Side-chain changes in a minibinder for a DUF302 domain-containing protein

The target was a DUF302 domain-containing protein, with the sequence: MQKVEQELQKEGFKILTTIDAQAKFKEKLDIDFPKYMILGACNPKLAHKAISTEWNIGLLLPCNVIVYEKNNKVWVGIMKPTAAMSSVENEALEGLASEVEAKLKRTFDNI

The starting binder had the sequence: SGMYRRVLRRLQRLRREGVDSLAEVEEAAEEAQEFLRVTEPYRDLPRYRRMRREIERLAAKLTAEFWDRQGIIEIAIPDN

The two are predicted to dock like this:
């Protein structure tokens, strides 16, 4: 968890939201669930650029990062920006999506 | 060992083919884990250390490549 946040910060992403799904499922449903975290990561400069380019892109923000335990391993995952933003057909976002994806690939390479 | 070659060849084949079956990817990953479990007593011997590292590396790459084709970047966090 700490390593994920540290590497995100090196690329300008801050965790703005946190959802502890294990705690929520226990609280709301009385279900025992494996550890599962959903983190909302945001790079303010890139988010400002994205929203300024396509007002509706805020429906896909922040970048959701999942951290979970399965099969005695801890996993970290994110949808590629180029995949996520493809549902919004705006050519002006293509360079930005690629830039964000490069930053996230570096982040994941260093975890 | 015959187990090493069998697990290695399956991982290499599945990566080469770009398999889209999560079940096959998971089964190959489980075989890799079994190899690591069986060879744990020998982990400090140079030959076994190389084989275990290669199996770990290939299994991790197979899994990451599968998710990448789905539009997802996903990794296992290394122990230590």
């Amino acid at each position: 968890m700490q390593k994920v946040e540290q590497e995100l910060q090196k690329e300008g992403f801050k965790i703005l939201t946190t959802i502890d799904a294990q705690a929520k499922f226990k609280e709301k449903l009385d279900i025992d669930f494996p550890k599962y975290m959903i983190l909302g990561a945001c790079n303010p400069k890139l988010a400002h650029k994205a929203i300024s380019t396509e007002w509706n892109i805020g429906l896909l923000l922040p970048c959701n990062v999942i951290v979970y335990e399965k099969n005695n391993k801890v996993w970290v995952g994110i949808m590629k920006p180029t995949a996520a933003m493809s549902s919004v057909e705006n050519e002006a976002l293509e360079g930005l999506a690629s830039e964000v994806e490069a930053k996230l690939k570096r982040t994941f390479d260093n975890i | 060992s015959g187990m090493y070659r069998r697990v290695l060849r399956r991982l290499q084949r599945l990566r080469r083919e770009g398999v889209d079956s999560l079940a096959e990817v998971e089964e190959a990953a489980e075989e890799a884990q079994e190899f690591l479990r069986v060879t744990e007593p020998y982990r400090d011997l140079p030959r076994y250390r190389r084989m275990r590292r290669e199996i770990e590396r290939l299994a991790a790459k197979l899994t990451a490549e599968f998710w990448d084709r789905q539009g997802i970047i996903e990794i296992a966090i290394p122990d230590n």

All structures were computer models, and the effects on binding were predicted from them rather than measured.

The starting binder served as the template, the best design so far to which changes were applied. The first design carried G71→Y and came out far behind in the prediction. In the template, this glycine lay in the loop between the binder's third helix and its strand, forming a backbone hydrogen bond with target K80. With tyrosine, the binder could not be placed reliably on the target. A large ring may have been hard to accommodate in this turn.

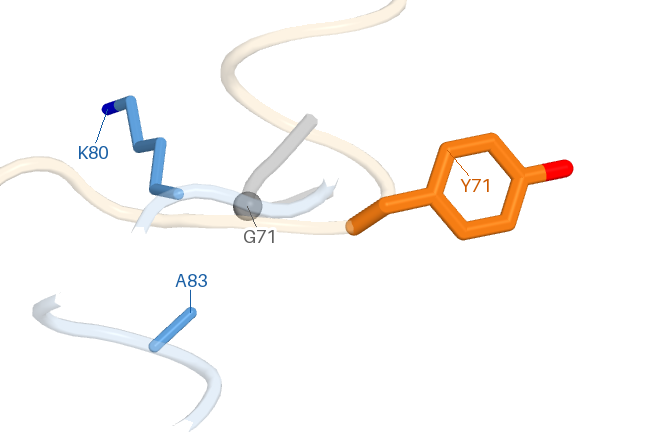
G71→Y laid onto the template's pose near target K80 and A83, with the old side chain gray, the new one orange and target residues blue. Throughout, dashed lines are the polar contacts of just the one model drawn; some don't hold up in repeat predictions, and the text doesn't count them.

With D68→E, the next design fell far behind the template in the prediction. Binder D68, on the third helix, had formed a salt bridge with target K80, and the variant gave no dependable model of the complex. Glutamate keeps the negative charge but adds a methylene group, suggesting that side-chain length mattered here.

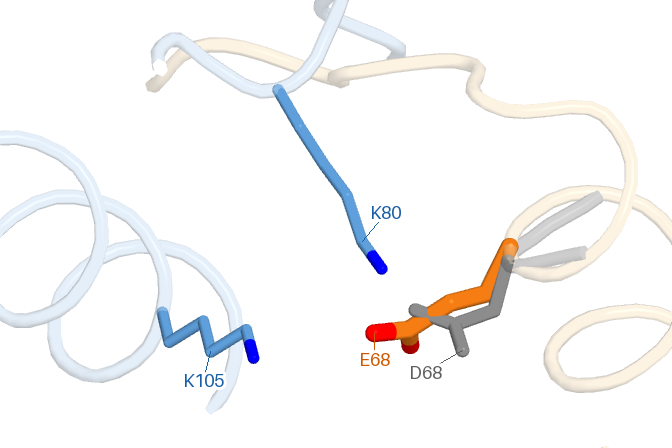
D68→E overlaid on the template's pose beside target K80 and K105.

Combining T63→V, G71→V and A76→F put the design far behind in the prediction. Binder T63 on the third helix and A76 on the strand had both rested against target W75, while the loop glycine had bonded to target K80. The variant's position was uncertain, so any crowding of the tryptophan could not be separated from the effect of a branched residue in the loop.

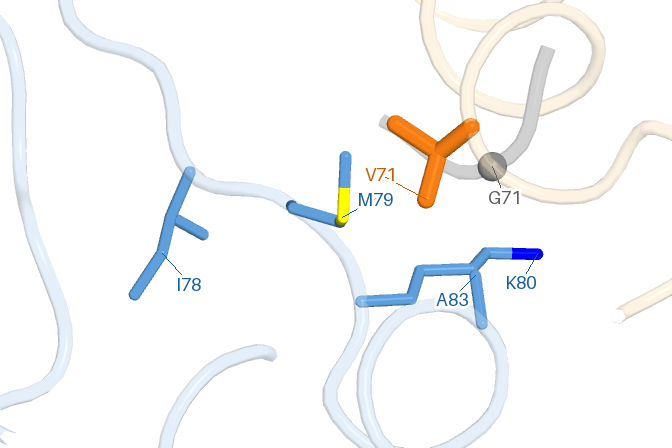
G71→V laid onto the template's pose, with target I78, M79, K80 and A83.

A design bearing Q33→V, T63→Y and D68→E also came out far behind in the prediction. Binder Q33, on the second helix, had only grazed target K73, whereas the threonine and aspartate had engaged target W75 and K80, respectively. No convincing complex emerged. Because D68→E had done the same alone, the result said little about the other two changes.

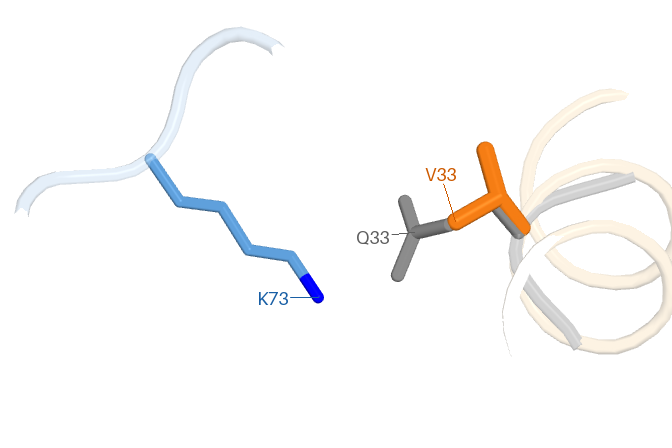
Q33→V superimposed on the template's pose near target K73.

The single change A60→D came out ahead in the prediction. The alanine, on the binder's third helix, had made no consistent contact with the target. Aspartate lay against target K73 and W75 and formed a salt bridge with the lysine. Binder E56 also gained a salt bridge to that lysine, and binder Q33 settled against target N71. Pairing acidic groups with the lysine's positive charge probably helped secure the helix. This design became the template.

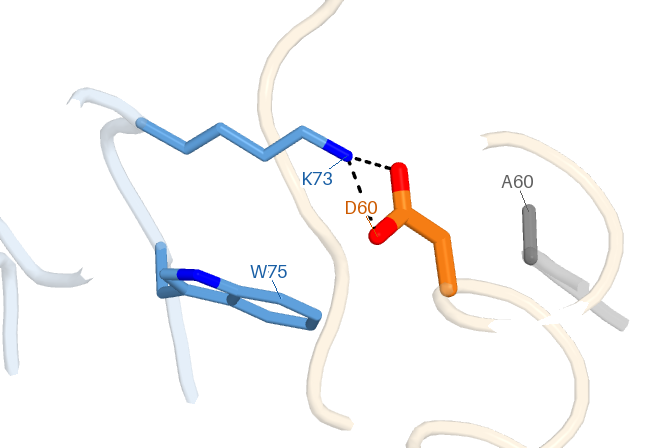
A60→D with target K73 and W75.

Together, D68→E, G71→P and E74→R left the design far behind the new template in the prediction. The aspartate and glycine had both held target K80, and binder E74, on the strand, had hydrogen-bonded to target Y68. Proline restricts the backbone and lacks an amide hydrogen, while arginine reverses the glutamate's charge. Either could have added to the cost of D68→E, but the model was too uncertain to show how.

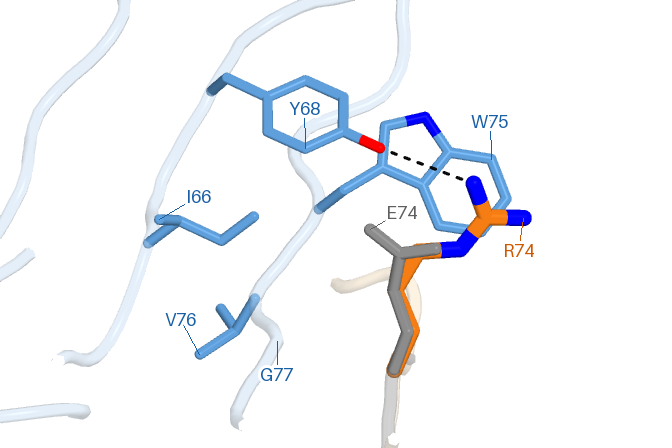
E74→R among target I66, Y68, W75, V76 and G77.

G71→Q, made alone, came out far behind in the prediction. Where glycine had paired with the backbone of target K80, glutamine yielded no trustworthy placement of the binder. The difficulty thus extended beyond aromatic rings, suggesting that this loop benefited from glycine's small size or backbone freedom.

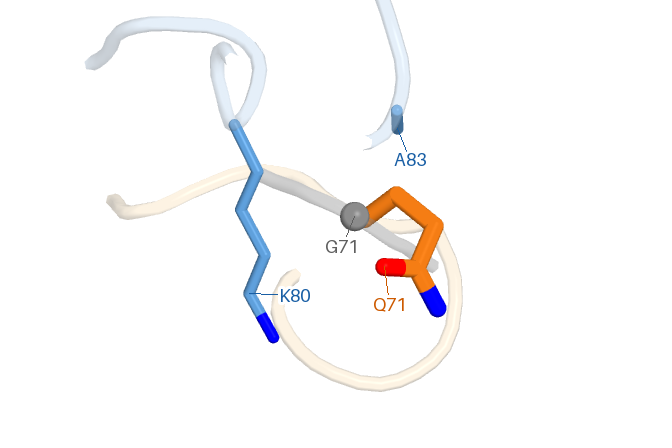
G71→Q beside target K80 and A83.

The change E74→L moved the design ahead in the prediction. The binder's glutamate had touched target Y68, W75 and G77 and hydrogen-bonded to the tyrosine; leucine kept only the contact with target W75. A hydrogen bond does not always repay the cost of drawing a charged group out of water, and a nonpolar side chain may have been a better neighbour for the tryptophan ring. The template now carried A60→D and E74→L.

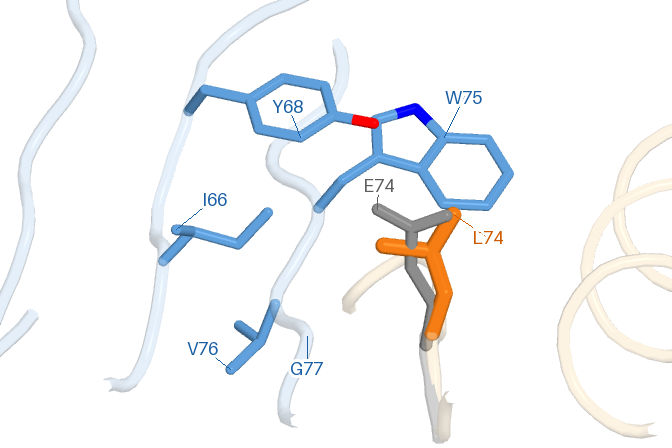
E74→L with target I66, Y68, W75, V76 and G77.

A design with I72→V finished about level with the template in the prediction. At this position on the binder's strand, isoleucine and valine alike only brushed target I78, M79 and K80, so trimming a carbon apparently sacrificed little. The template kept isoleucine.

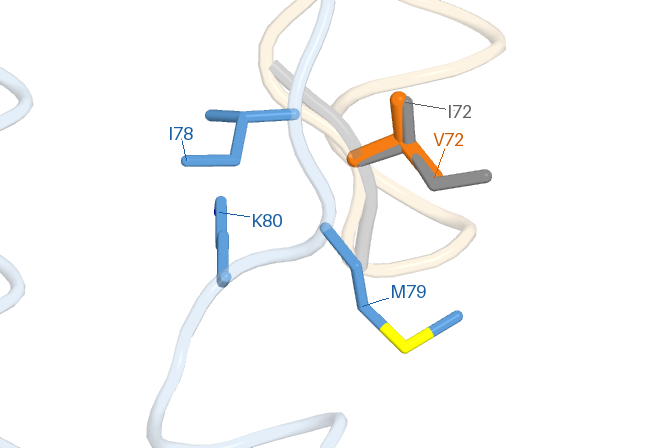
I72→V near target I78, M79 and K80.

Three strand changes, L74→Y, I75→W and I77→V, came out far behind in the prediction. Tyrosine restored a hydrogen bond to target Y68. Binder I75 had nestled against target F108, but its tryptophan replacement met target I111 instead, and valine at binder position 77 lost contact with target V76. The backbone bonds to target V74 and V76 survived, pointing to poorer side-chain fit without singling out one change.

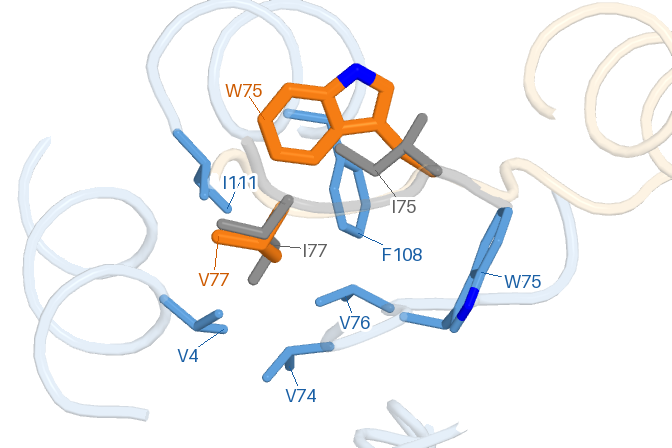
I75→W and I77→V, with target residues including V74, V76, F108 and I111.

The prediction placed the combination of D60→P, G71→N and I73→V far behind. Proline, which tends to disrupt helices, still touched target K73, but the salt bridges from binder positions 56 and 60 were gone. Asparagine preserved the backbone bond to target K80 and reached target A83. On the strand, valine kept its backbone bond but lost the isoleucine's packing against target I78 and K105. Both charge pairing and nonpolar burial may have suffered.

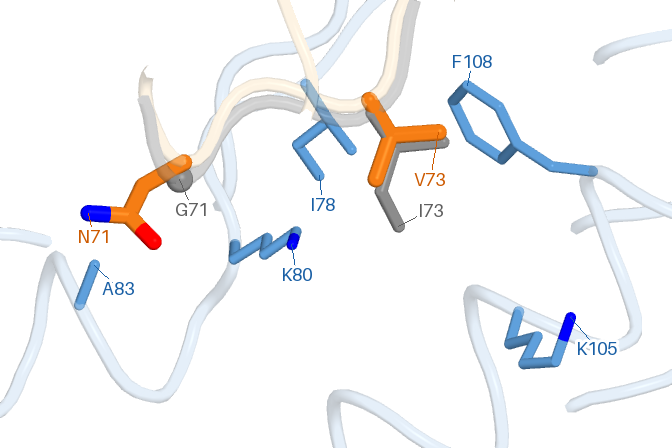
I73→V and G71→N with target I78, K80, A83, K105 and F108.

Next came E56→Q, D60→K and L74→N, which together fell far behind in the prediction. Both helix positions gave up their salt bridges to target K73 and made no lasting target contact. Asparagine hydrogen-bonded to target Y68 but lacked the leucine's contact with target W75. Replacing two acids near a lysine with a neutral and a positive residue was plausibly costly, and a new salt bridge from binder E26 to target K70 did not make up the difference.

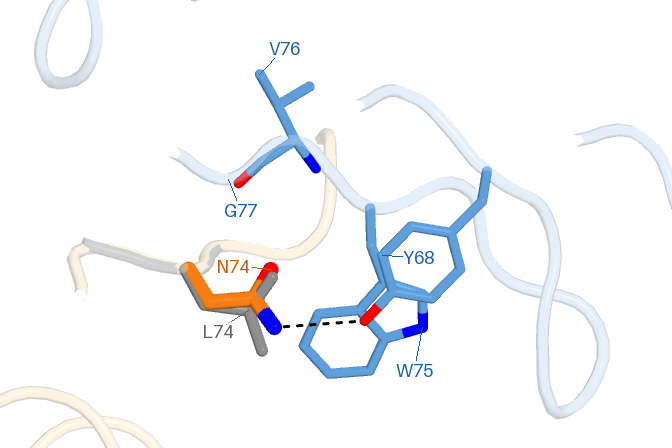
L74→N alongside target Y68, W75, V76 and G77.

With A29→V, A64→I and D79→L, the design came out ahead in the prediction. Neither alanine had been in regular contact with the target. Valine on the second helix only skimmed target N71, but isoleucine on the third packed against target W75. In the binder's tail, where aspartate had scarcely reached target N72, leucine lay along target N72, K73 and V74. Binder I75 also gained packing against target V76 and I111, although binder I77 lost some. Added nonpolar contact was a likely cause, though no change was tested alone. All three entered the template.

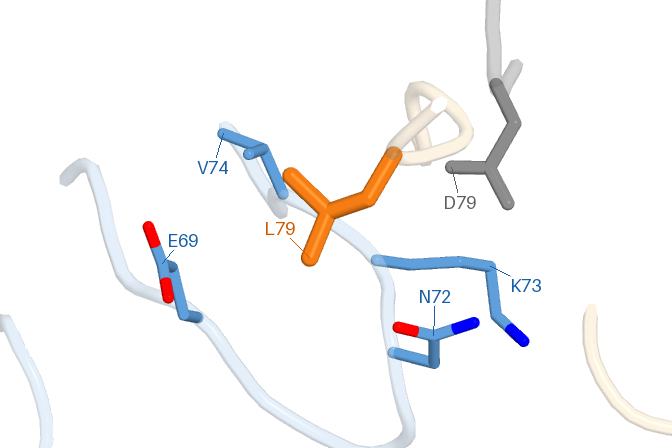
D79→L near target E69, N72, K73 and V74, with the old binder laid onto the new pose.

I77→Q came out roughly even with this template in the prediction. Glutamine lost the isoleucine's contact with target I111 but retained the backbone bond to target V74, while binder L79 gained a contact with target E69. This end of the strand seemed to depend more on its backbone than on its side chain. The change was not kept.

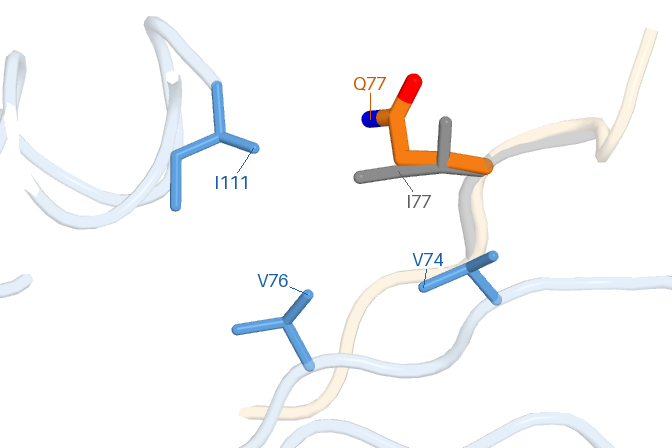
I77→Q with target V74, V76 and I111.

The design containing E56→Q, G71→Y and A76→W ended up behind in the prediction. Glutamine touched target K73 without the former salt bridge, and tryptophan contacted target K73 as well as W75. Tyrosine kept the backbone bond to target K80 and leaned on target A83. A large residue could therefore be modelled in the loop in this background, perhaps because the rest of the interface had improved. Each change's share of the loss remained unclear.

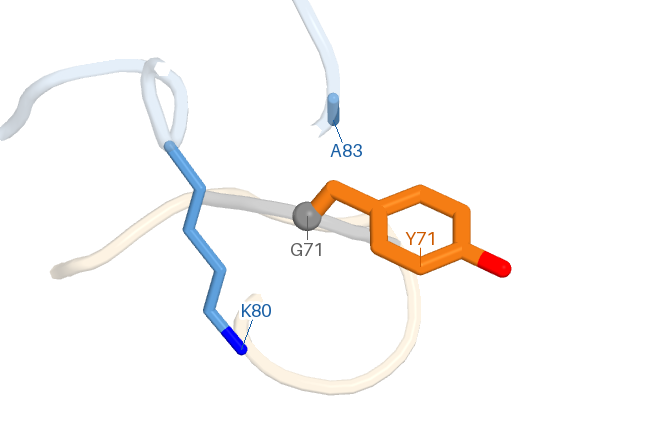
G71→Y next to target K80 and A83.

On its own, L74→Y came out behind in the prediction. Leucine had contacted just target W75, whereas tyrosine also touched target Y68, V76 and G77 and hydrogen-bonded to the first of these. The added contacts did not explain the result. As with glutamate at this position, a bond to target Y68 was not enough to match leucine.

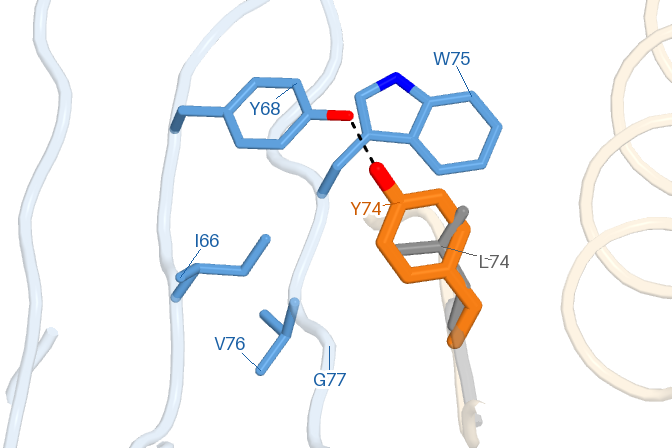
L74→Y among target I66, Y68, W75, V76 and G77.

Making I77→V alone left the design about level in the prediction. The shorter side chain no longer reached target I111, but the backbone bond to target V74 held. This tolerance suggested that the earlier triple change in the strand had suffered mainly from its aromatic residues, although the template then was different. Isoleucine stayed.

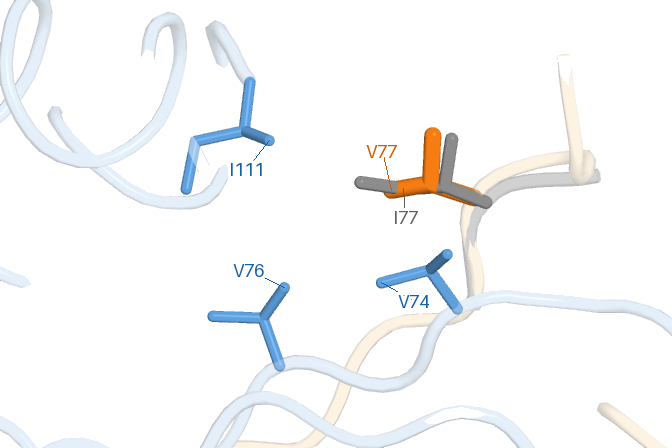
I77→V beside target V74, V76 and I111.

The prediction put P78→I behind the template. Proline, at the end of the binder's strand, had only lightly touched target K73, and isoleucine made no persistent contact. Further back along the strand, binder I73 lost its contact with target K105. Proline's rigidity may have helped set the strand's shape, since its own contact offered little explanation.

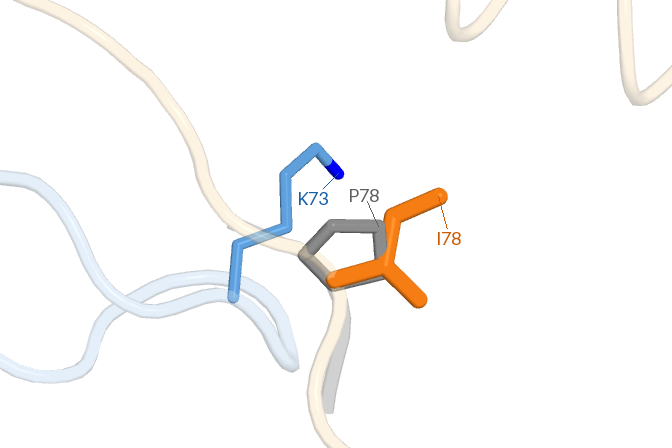
P78→I near target K73.

With D60→E, the design came out about even in the prediction. Glutamate maintained the salt bridge to target K73 but lost the aspartate's close packing against that lysine and target W75. Negative charge thus appeared to matter more than length here, unlike at binder position 68. The template retained aspartate.

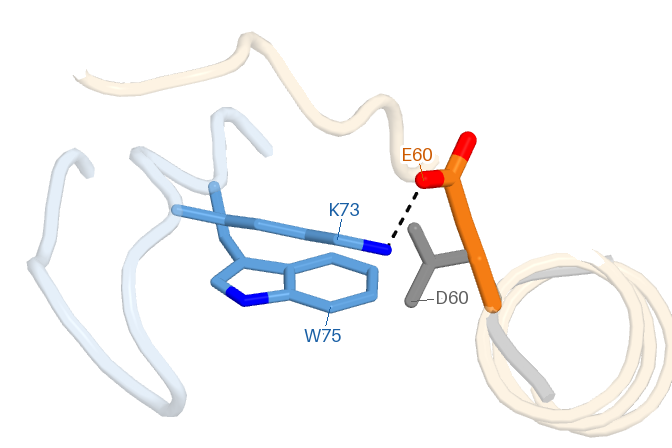
D60→E with target K73 and W75.

The best design overall combined A29→V, A60→D, A64→I, E74→L and D79→L. It came out far ahead of the starting binder in the prediction, and its interface was modelled with confidence.

Its sequence was: SGMYRRVLRRLQRLRREGVDSLAEVEEAVEEAQEFLRVTEPYRDLPRYRRMRREIERLADKLTIEFWDRQGIILIAIPLN

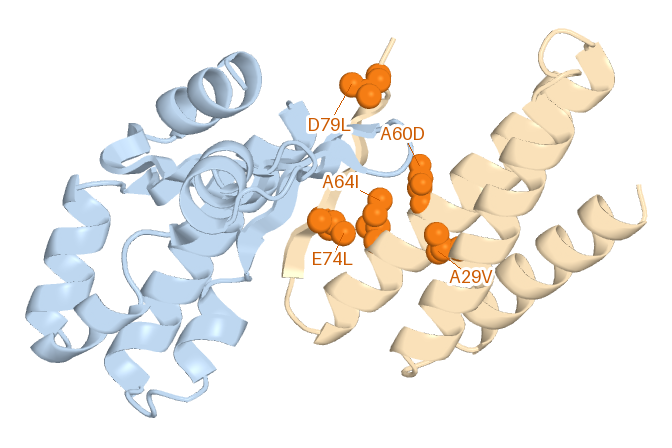
The whole final complex, with the target pale blue, the binder pale orange and side chains that differ from the start as orange spheres.

The predictions favored a binder strand whose positions 73, 75 and 77 paired backbone to backbone with target I78, V76 and V74. Isoleucines at binder positions 73 and 75 covered the nonpolar patch around target F108, while position 77 also accepted valine or glutamine. Around target W75, the favored arrangement was binder T63, I64, L74 and A76, with leucine preferred to glutamate or tyrosine at position 74. Proline at binder position 78 ended the strand, and leucine at 79 extended the contact beyond it.

The predictions also favored acidic partners for two target lysines: binder E56 and either aspartate or glutamate at position 60 for target K73, and aspartate at binder position 68 for target K80. They argued against lengthening that aspartate or replacing binder G71 or P78. On the weaker evidence of combined changes, they also disfavored removing the acids near target K73, shortening binder I73 or putting tryptophan in place of binder I75.